# Nanobody design against an SCP domain-containing protein

The starting design is a nanobody that sits across two loop regions of its target, an SCP domain-containing protein from cartilaginous fish (Chondrichthyes). All structures and binding outcomes here are computed predictions, not measurements.

Target sequence: MAVLKSLQTKLTESSTKAHNSYRKIHQAPPLTYNKEITKECQEWANYLAPAGKMEHSTTKNGENIWYKWATDLGEVFGKEAVDAWYNEIKDYNFNEPGFKSETGHFTQLVWKSTTEMGIAYAVHENVAIAVAQYSPAGNITNPSFFEENVLPPATSNTGLIAYW

Starting design: QVQLQESGGGLVQAGGSLRLSCAASGTTDKSYYDGWYRQAPGKQREWVAGILYEGPARYADFVKGRFTISRDNAKNTVFLQMNSLKPEDTAVYYCNRQNLKSDPSTDPWGKGTQVTVSS

Backbone model:
């Protein structure tokens, strides 16, 4: 119990830090951690893990979900889920901005107008679940929204994206 | 499946006001973006305004200041208050509900409501 709490705190802190490192590359302001949003994330993660399902909640927030096979939270690294969401950038075309299911986690992660986040983890048997939520929600497809909110990497970082 | 129904259109003199409503049914999801669009004869449909479940609202440049989008979540209804109407605002007005977690090609549209502004 105490070890699990310590691991949850470490996962949350590293996950938040990883979000803000990636957002900086895309000239998006850092997200502020929100405990109430994290409570929603935890409730949903606690539902998904034993249910064996990968489905979105009815939250008003933006939502990213990740899973991994694990025997306990000690096998999960906080940056791991965030890296998986960010790596969708390899499929995102900045010359044709918009939503696709293959890139929707990436675009929400770097969504410039989003200001707050929460993230939580759950493990049941061999399934680890991460749920992140974002307020205000991103991935709005109205004209100009993706161009304004999903900026390409800063010029000095363009080589790093191609390298990844 | 979500269904959308617009109402409140009509004929109004330039400088007048109308309030459009969009009633939605069939969902408990809250991660959506409700928008108003319009289409004049011979023109492409254009975005007018949009709002998240609890805000914020955004407006196209051409209508900012004259129109206000709002919502009543208890009634699952979105409104467009249109003031200082001009003949150029004559169009069929549509609402659309965008699911923020899925492909927009499946997002529902209303049937539209005609707004006619006479000079």
């Amino acid at each position: 119990m105490a070890v699990l709490k310590s691991l949850q705190t470490k996962l949350t802190e590293s996950s938040t830090k990883a979000h803000n490192s990636y957002r900086k590359i895309h000239q998006a302001p850092p997200l502020t951690y929100n405990k109430e949003i994290t409570k929603e994330c935890q409730e949903w993660a606690n539902y998904l893990a034993p249910a064996g399902k990968m489905e979105h909640s009815t939250t008003k927030n933006g939502e990213n979900i990740w899973y991994k096979w694990a025997t306990d939270l000690g096998e999960v690294f906080g940056k791991e889920a965030v890296d998986a969401w960010y790596n969708e950038i390899k499929d995102y075309n900045f010359n044709e901005p918009g939503f696709k299911s293959e890139t929707g986690h990436f675009t929400q992660l770097v969504w410039k107008s989003t200001t707050e986040m929460g993230i939580a983890y759950a493990v049941h048997e061999n399934v680890a679940i991460a749920v992140a939520q974002y307020s205000p929600a991103g991935n709005i497809t109205n004209p100009s929204f993706f161009e304004e909110n999903v900026l390409p990497p800063a010029t000095s970082n363009t080589g790093l994206i191609a390298y990844w | 499946q979500v269904q959308l129904q617009e109402s409140g259109g009509g004929l109004v003199q330039a400088g007048g006001s109308l309030r459009l409503s969009c009633a939605a049914s069939g969902t408990t999801d809250k991660s959506y973006y409700d928008g108003w669009y319009r289409q004049a004869p011979g023109k492409q449909r254009e975005w007018v305004a949009g709002i998240l479940y609890e805000g914020p609202a955004r407006y196209a440049d051409f209508v900012k200041g004259r129109f206000t989008i709002s919502r009543d979540n208890a009634k699952n209804t979105v409104f467009l208050q249109m003031n200082s109407l001009k003949p150029e605002d004559t169009a069929v007005y549509y609402c659309n509900r965008q699911n923020l977690k899925s492909d927009p090609s499946t997002d529902p549209w209303g049937k539209g409501t005609q707004v006619t502004v006479s000079s």

Numbering is sequential along each chain rather than following an antibody scheme. Target residues are labelled as such, and all others are the binder's.

The target loop from His56 to Asn61 meets Lys30 and Ser31 of CDR1, Tyr53 and Glu54 of CDR2, and Lys101 of CDR3. The target stretch from Pro136 to Phe145 meets all three CDRs, along with framework residues Tyr37 and Trp47. This design is the initial parent sequence.

## Round 1: tyrosine 53 to alanine, lysine 101 to glutamate

Tyr53 packs against target Lys60, while Lys101 lies on target His56 and hydrogen-bonds to the target Ser57 backbone. Were the binder to take on both changes, the predicted result would be a large loss of binding.

No reliable pose emerges, and the parent sequence stays. Glutamate cannot donate lysine's hydrogen bond, though the missing ring may also matter.

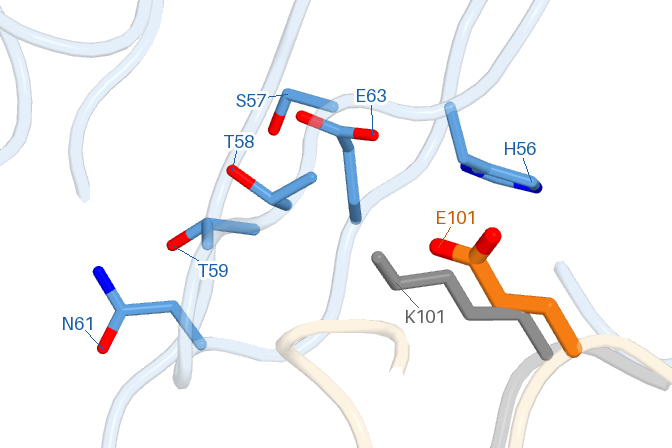
Lysine 101 to glutamate, laid onto the earlier pose near target His56, Ser57 and Glu63, with the old side chain gray, the new one orange and target residues blue. Only one of the repeated predictions is pictured each time, with dashes for its possible hydrogen bonds; some don't hold up in repeat predictions, and the text doesn't count them.

## Round 2: threonine 28 to isoleucine, aspartate 29 to phenylalanine, leucine 52 to glutamine

Thr28 and Asp29 graze the target around Thr58, and Leu52 rests on target Pro136. So, this variant versus the parent sequence: the variant is predicted to bind far more weakly.

It has no dependable pose and is dropped. Greasy groups beside a polar loop and an amide against proline are both plausible mismatches.

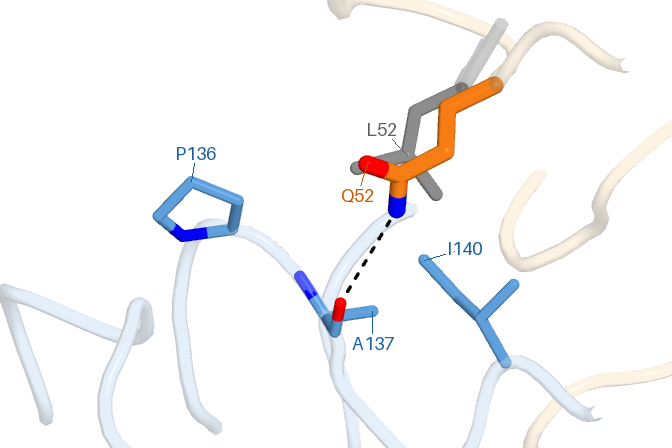
Leucine 52 to glutamine, with target Pro136, Ala137 and Ile140.

## Round 3: lysine 101 to tyrosine, aspartate 103 to arginine

Lys101 engages target His56 and Ser57, whereas Asp103 only brushes target Phe99. Once these changes are introduced, the design becomes a much weaker binder in the model.

Its placement is uncertain, and it is discarded. As in round 1, losing the flexible amine at 101 is a suspect, but is not tested alone.

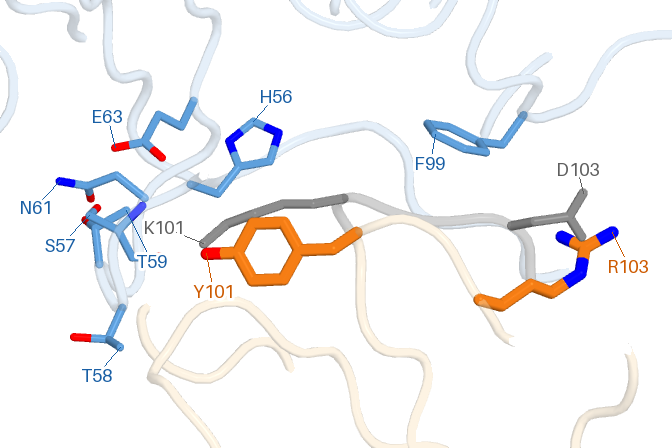
Lysine 101 to tyrosine and aspartate 103 to arginine, laid onto the earlier pose near target His56, Ser57 and Phe99.

## Round 4: threonine 28 to aspartate

Thr28 makes glancing contact with target Thr58. Our calculations indicate that aspartate here favors complex formation, and the variant becomes the parent sequence.

Asp28 is just as peripheral, while Pro56 lets go of target Pro136 and Pro104 of target Thr141. The contacts do not explain the gain.

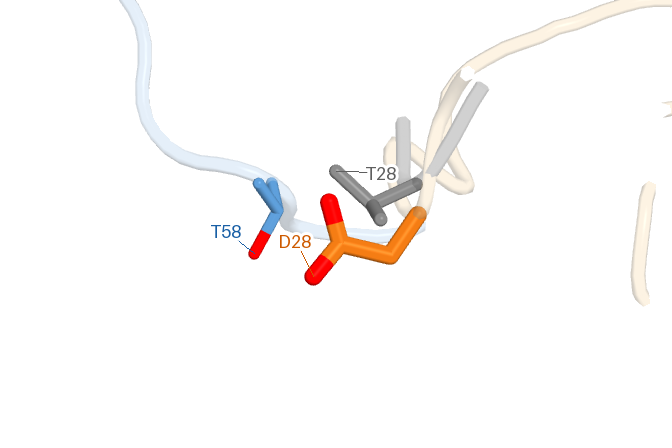
Threonine 28 to aspartate, with target Thr58.

## Round 5: aspartate 29 to alanine, serine 31 to methionine, tyrosine 53 to isoleucine

Asp29 skims target Ser57 to Thr59. Ser31 hydrogen-bonds to the backbone of target Thr59 and Asn61 and, like Tyr53, touches target Lys60. With these changes, predicted association deteriorates sharply.

The model cannot place this variant convincingly, so the parent sequence stands. All three replacements remove polar groups near a polar loop, which may be the cost.

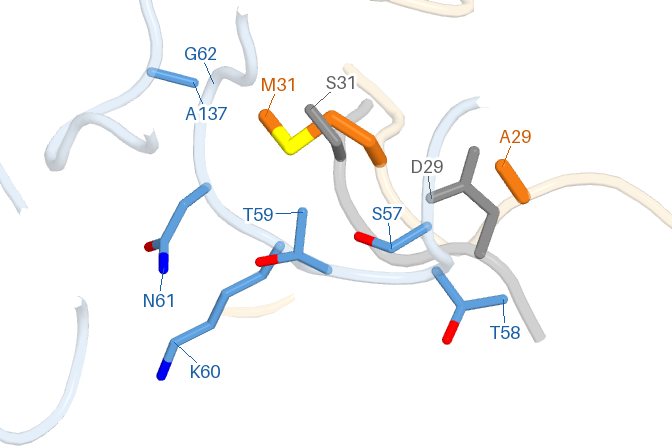
Serine 31 to methionine and aspartate 29 to alanine, with target Ser57 to Gly62.

## Round 6: aspartate 29 to serine, serine 31 to lysine, proline 104 to leucine

Asp29 and Ser31 lie along the target loop around Thr59, and Pro104 sits on target Phe99. Were the binder to adopt these changes, we would expect a large loss of binding.

No trustworthy pose results, and nothing is kept. Lys31 might crowd the loop or repel target Lys60.

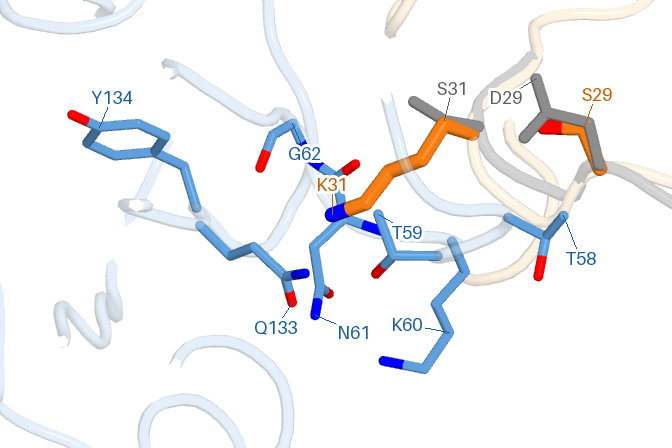
Serine 31 to lysine and aspartate 29 to serine, laid onto the earlier pose near target Thr58 to Gly62.

## Round 7: serine 31 to glycine, leucine 52 to isoleucine

Ser31 holds the target loop at Thr59 and Asn61, and Leu52 now contacts target Ile140. Set against the parent sequence, the variant is predicted to bind far more weakly.

It also lacks a credible pose and is dropped. Bulk alone cannot explain all the Ser31 variants, since glycine is smaller. The hydroxyl may matter, though other changes always accompany its loss.

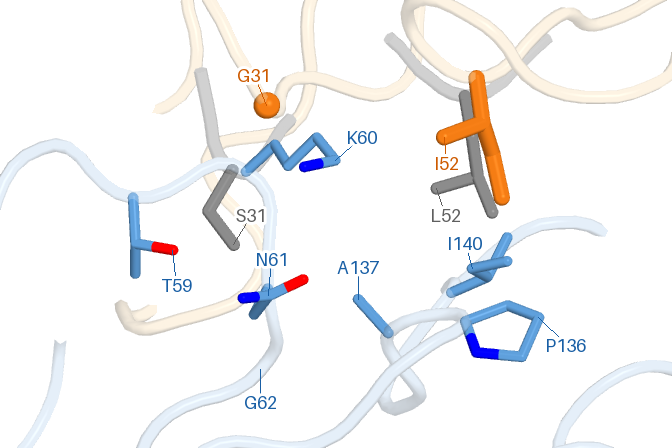
Serine 31 to glycine and leucine 52 to isoleucine, with target Thr59, Asn61 and Ile140.

## Round 8: glutamate 54 to aspartate, arginine 58 to histidine

Glu54 packs and forms a salt bridge with target Lys60. Arg58 lies on target Phe145 and pairs with target Glu148. Once both changes are introduced, the design becomes a tighter predicted binder, and both carry forward.

Asp54 keeps its salt bridge, and His58 keeps only the contact with target Phe145. Shorter side chains may cost less to immobilize, and the bridge to target Glu148 appears dispensable.

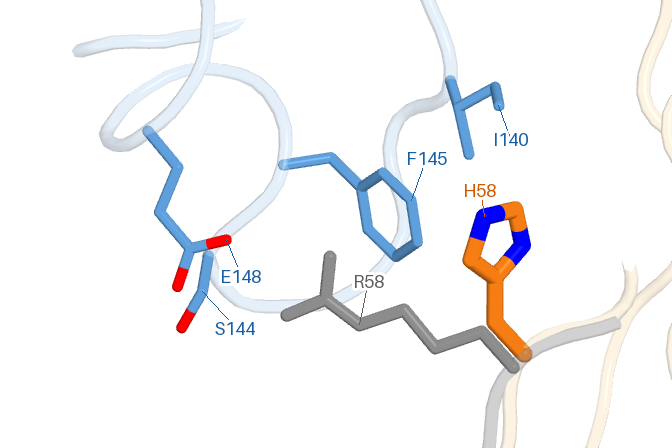
Arginine 58 to histidine, with target Phe145 and Glu148.

## Round 9: tyrosine 33 to phenylalanine, histidine 58 to arginine

Tyr33 covers target Ile140 and Asn142, and His58 meets target Phe145. Our calculations indicate that this pair of changes disfavors complex formation, so neither is kept.

Phe33 adds contact with target Phe145 and Arg58 regains target Glu148, but Leu52 leaves target Ile140. Restoring a salt bridge evidently guarantees nothing.

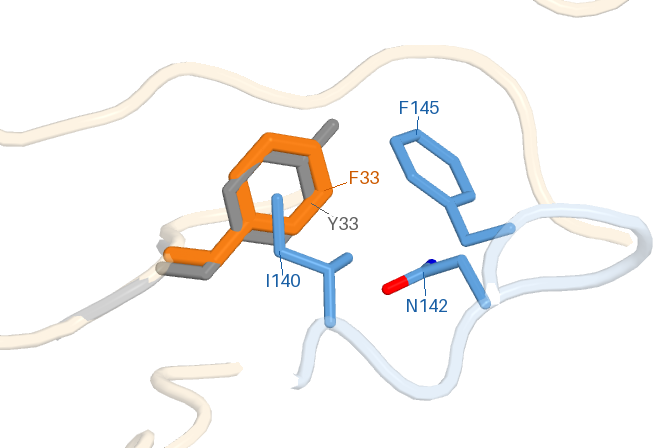
Tyrosine 33 to phenylalanine, with target Ile140, Asn142 and Phe145.

## Round 10: leucine 52 to tyrosine, leucine 100 to tyrosine

Both leucines lean on target Ile140. With the two tyrosines, modelled association improves, giving a new parent sequence.

Tyr52 spans target Pro136 and Ile140 and hydrogen-bonds to the target Ala137 backbone. Tyr100 packs against target Lys60, Ala137 and Ile140 and bonds to that lysine's backbone. Ser31 rearranges its bonding, losing target Asn61, and Tyr53 leaves target Lys60. Tyrosine probably suits this site because its ring covers nonpolar surface while its hydroxyl reaches exposed backbone.

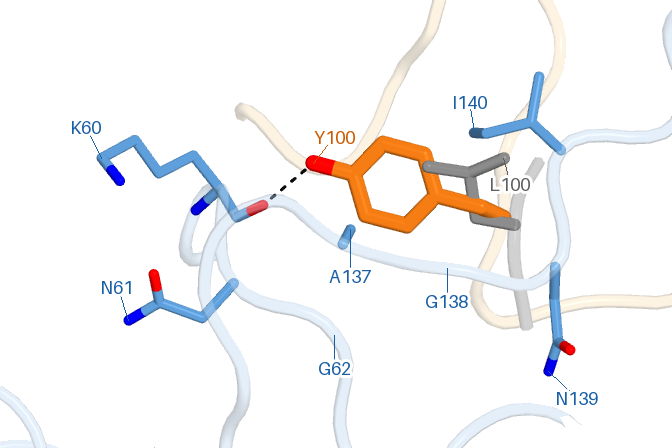
Leucine 100 to tyrosine, with target Lys60, Ala137 and Ile140.

## Round 11: tyrosine 52 to asparagine, tyrosine 100 to arginine, lysine 101 to arginine

The tyrosines flank target Ala137 and Ile140, and Lys101 now hydrogen-bonds to target Ser57, Thr59 and Asn61. Were the binder to take on all three changes, the computed result would be a loss of binding, so the parent sequence stays.

Asn52 hardly reaches the target. Arg100 bonds to the backbone of target Ala137 and Gly138 but abandons target Lys60. Arg101 gains a salt bridge with target Glu63 while losing target Thr59 and Asn61. The new polar contacts apparently do not repay the losses.

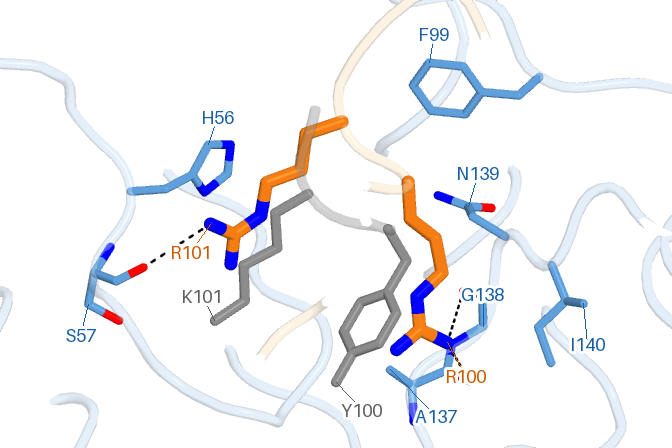
Lysine 101 to arginine and tyrosine 100 to arginine, with target His56, Ser57 and Ala137 to Ile140.

## Round 12: tyrosine 33 to phenylalanine, histidine 58 to arginine, tyrosine 100 to leucine

Tyr33 and His58 share target Phe145, and Tyr100 links target Lys60 with Ile140. So, variant versus parent sequence: the variant is predicted to bind much more weakly, and is set aside.

Phe33 loses target Phe145, which Arg58 retains. Leu100 no longer reaches target Lys60, and Lys101 sheds hydrogen bonds. The drop exceeds that of round 9, which suggests that Tyr100 matters, although the backgrounds differ.

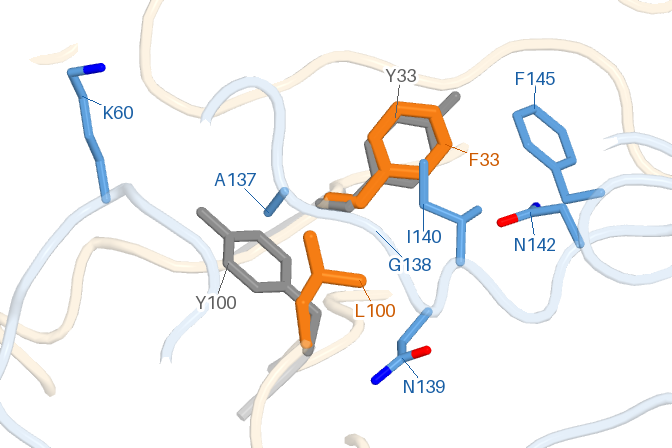
Tyrosine 100 to leucine and tyrosine 33 to phenylalanine, with target Lys60, Ile140 and Phe145.

## Round 13: aspartate 54 to glycine, proline 104 to leucine

Asp54 pairs with target Lys60, and Pro104 contacts target Phe99 and Thr141. Once these changes are introduced, the design becomes a far weaker predicted binder, and neither is retained.

Gly54 makes no lasting contact, Leu104 merely grazes target Ser101, and Lys30 and Lys101 lose hydrogen bonds. Either the missing charge pair or a loosened CDR3 could be responsible.

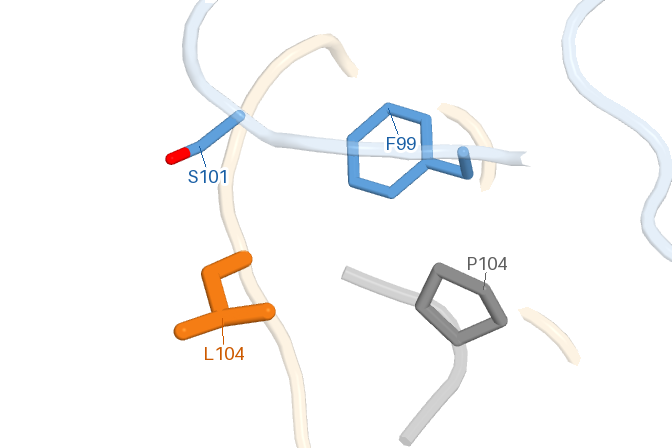
Proline 104 to leucine, with the old binder laid onto the new pose near target Phe99 and Ser101.

## Round 14: tyrosine 52 to phenylalanine, proline 104 to glycine

Tyr52 bonds to the target Ala137 backbone, and Pro104 rests on target Phe99 and Thr141. Our calculations indicate that the changes disfavor complex formation, leaving the parent sequence in place.

Phe52 still packs but loses the hydrogen bond, and Gly104 disengages. Both the hydroxyl and the proline ring may contribute.

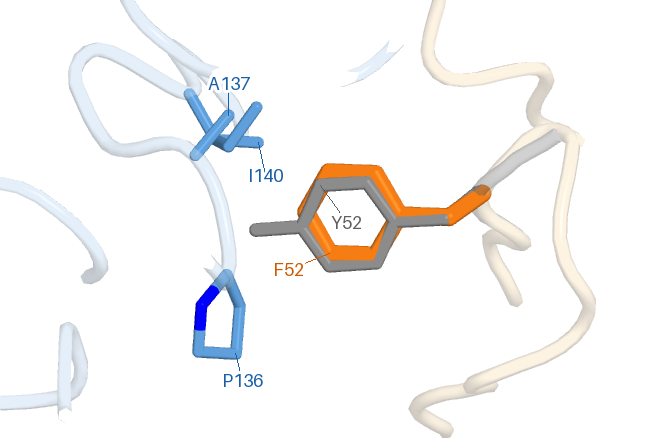
Tyrosine 52 to phenylalanine, with target Pro136, Ala137 and Ile140.

## Round 15: tyrosine 33 to phenylalanine, proline 56 to leucine, serine 102 to glycine

Tyr33 covers target Ile140, Asn142 and Phe145. Pro56 has no stable partner, and Ser102 brushes target Phe99. With these changes, predicted association improves, and all three enter the parent sequence.

Phe33 keeps the same partners, Leu56 reaches target Pro136, Gly102 makes no steady contact, and Pro104 releases target Thr141. The added nonpolar packing is a plausible cause, though not an isolated one.

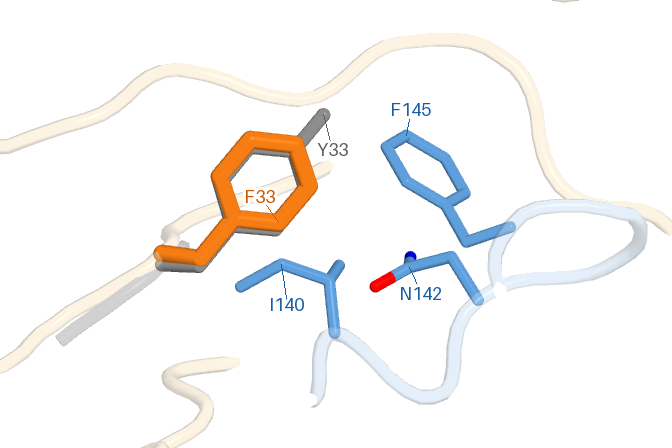
Tyrosine 33 to phenylalanine, with target Ile140, Asn142 and Phe145.

## Round 16: tyrosine 52 to leucine, tyrosine 100 to leucine

Both tyrosines pack around target Ala137 and Ile140 and hydrogen-bond to target backbone. Were the binder to return to leucines, the predicted result would be a large loss of binding, so the tyrosines stay.

Leu52 only skims the surface, Leu100 keeps just target Ile140, and both hydrogen bonds vanish. This mirrors round 10 and supports the tyrosines as a pair.

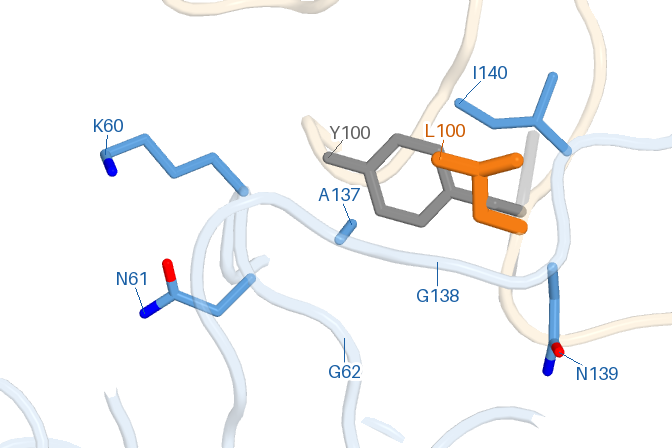
Tyrosine 100 to leucine, with target Lys60, Ala137 and Ile140.

## The resulting design

The best design comes from round 15 and carries Asp28, Phe33, Tyr52, Asp54, Leu56, His58, Tyr100 and Gly102. It is predicted to bind far better than the start, with a confidently modelled interface.

Final sequence: QVQLQESGGGLVQAGGSLRLSCAASGTDDKSYFDGWYRQAPGKQREWVAGIYYDGLAHYADFVKGRFTISRDNAKNTVFLQMNSLKPEDTAVYYCNRQNYKGDPSTDPWGKGTQVTVSS

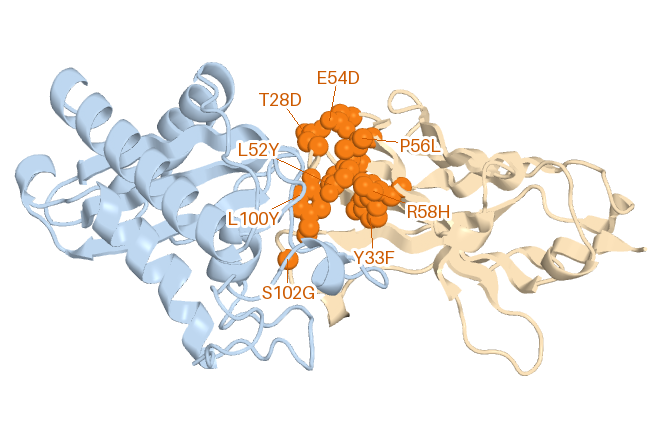
The whole final complex, with the target pale blue, the binder pale orange and side chains that differ from the start as orange spheres.

## What this target wants

Over target Pro136 to Phe145, the predictions favor rings and nonpolar packing: tyrosines at 52 and 100 that also bond to backbone, an aromatic at 33, leucine at 56 and histidine at 58. Tyr37, Trp47 and Gln98 meet target Asn142 and its neighbors, but were never varied.

Along the target loop from His56 to Asn61, they favor polar partners: serine at 31, an acid at 54 facing target Lys60, and lysine at 101. Proline at 104 supplies contact with target Phe99.

They disfavor replacing Ser31, Lys101 or Pro104, shrinking the tyrosine pair, and trading established contacts for a salt bridge to target Glu63 or Glu148. Most of this evidence comes from combined changes, so each individual preference remains an inference.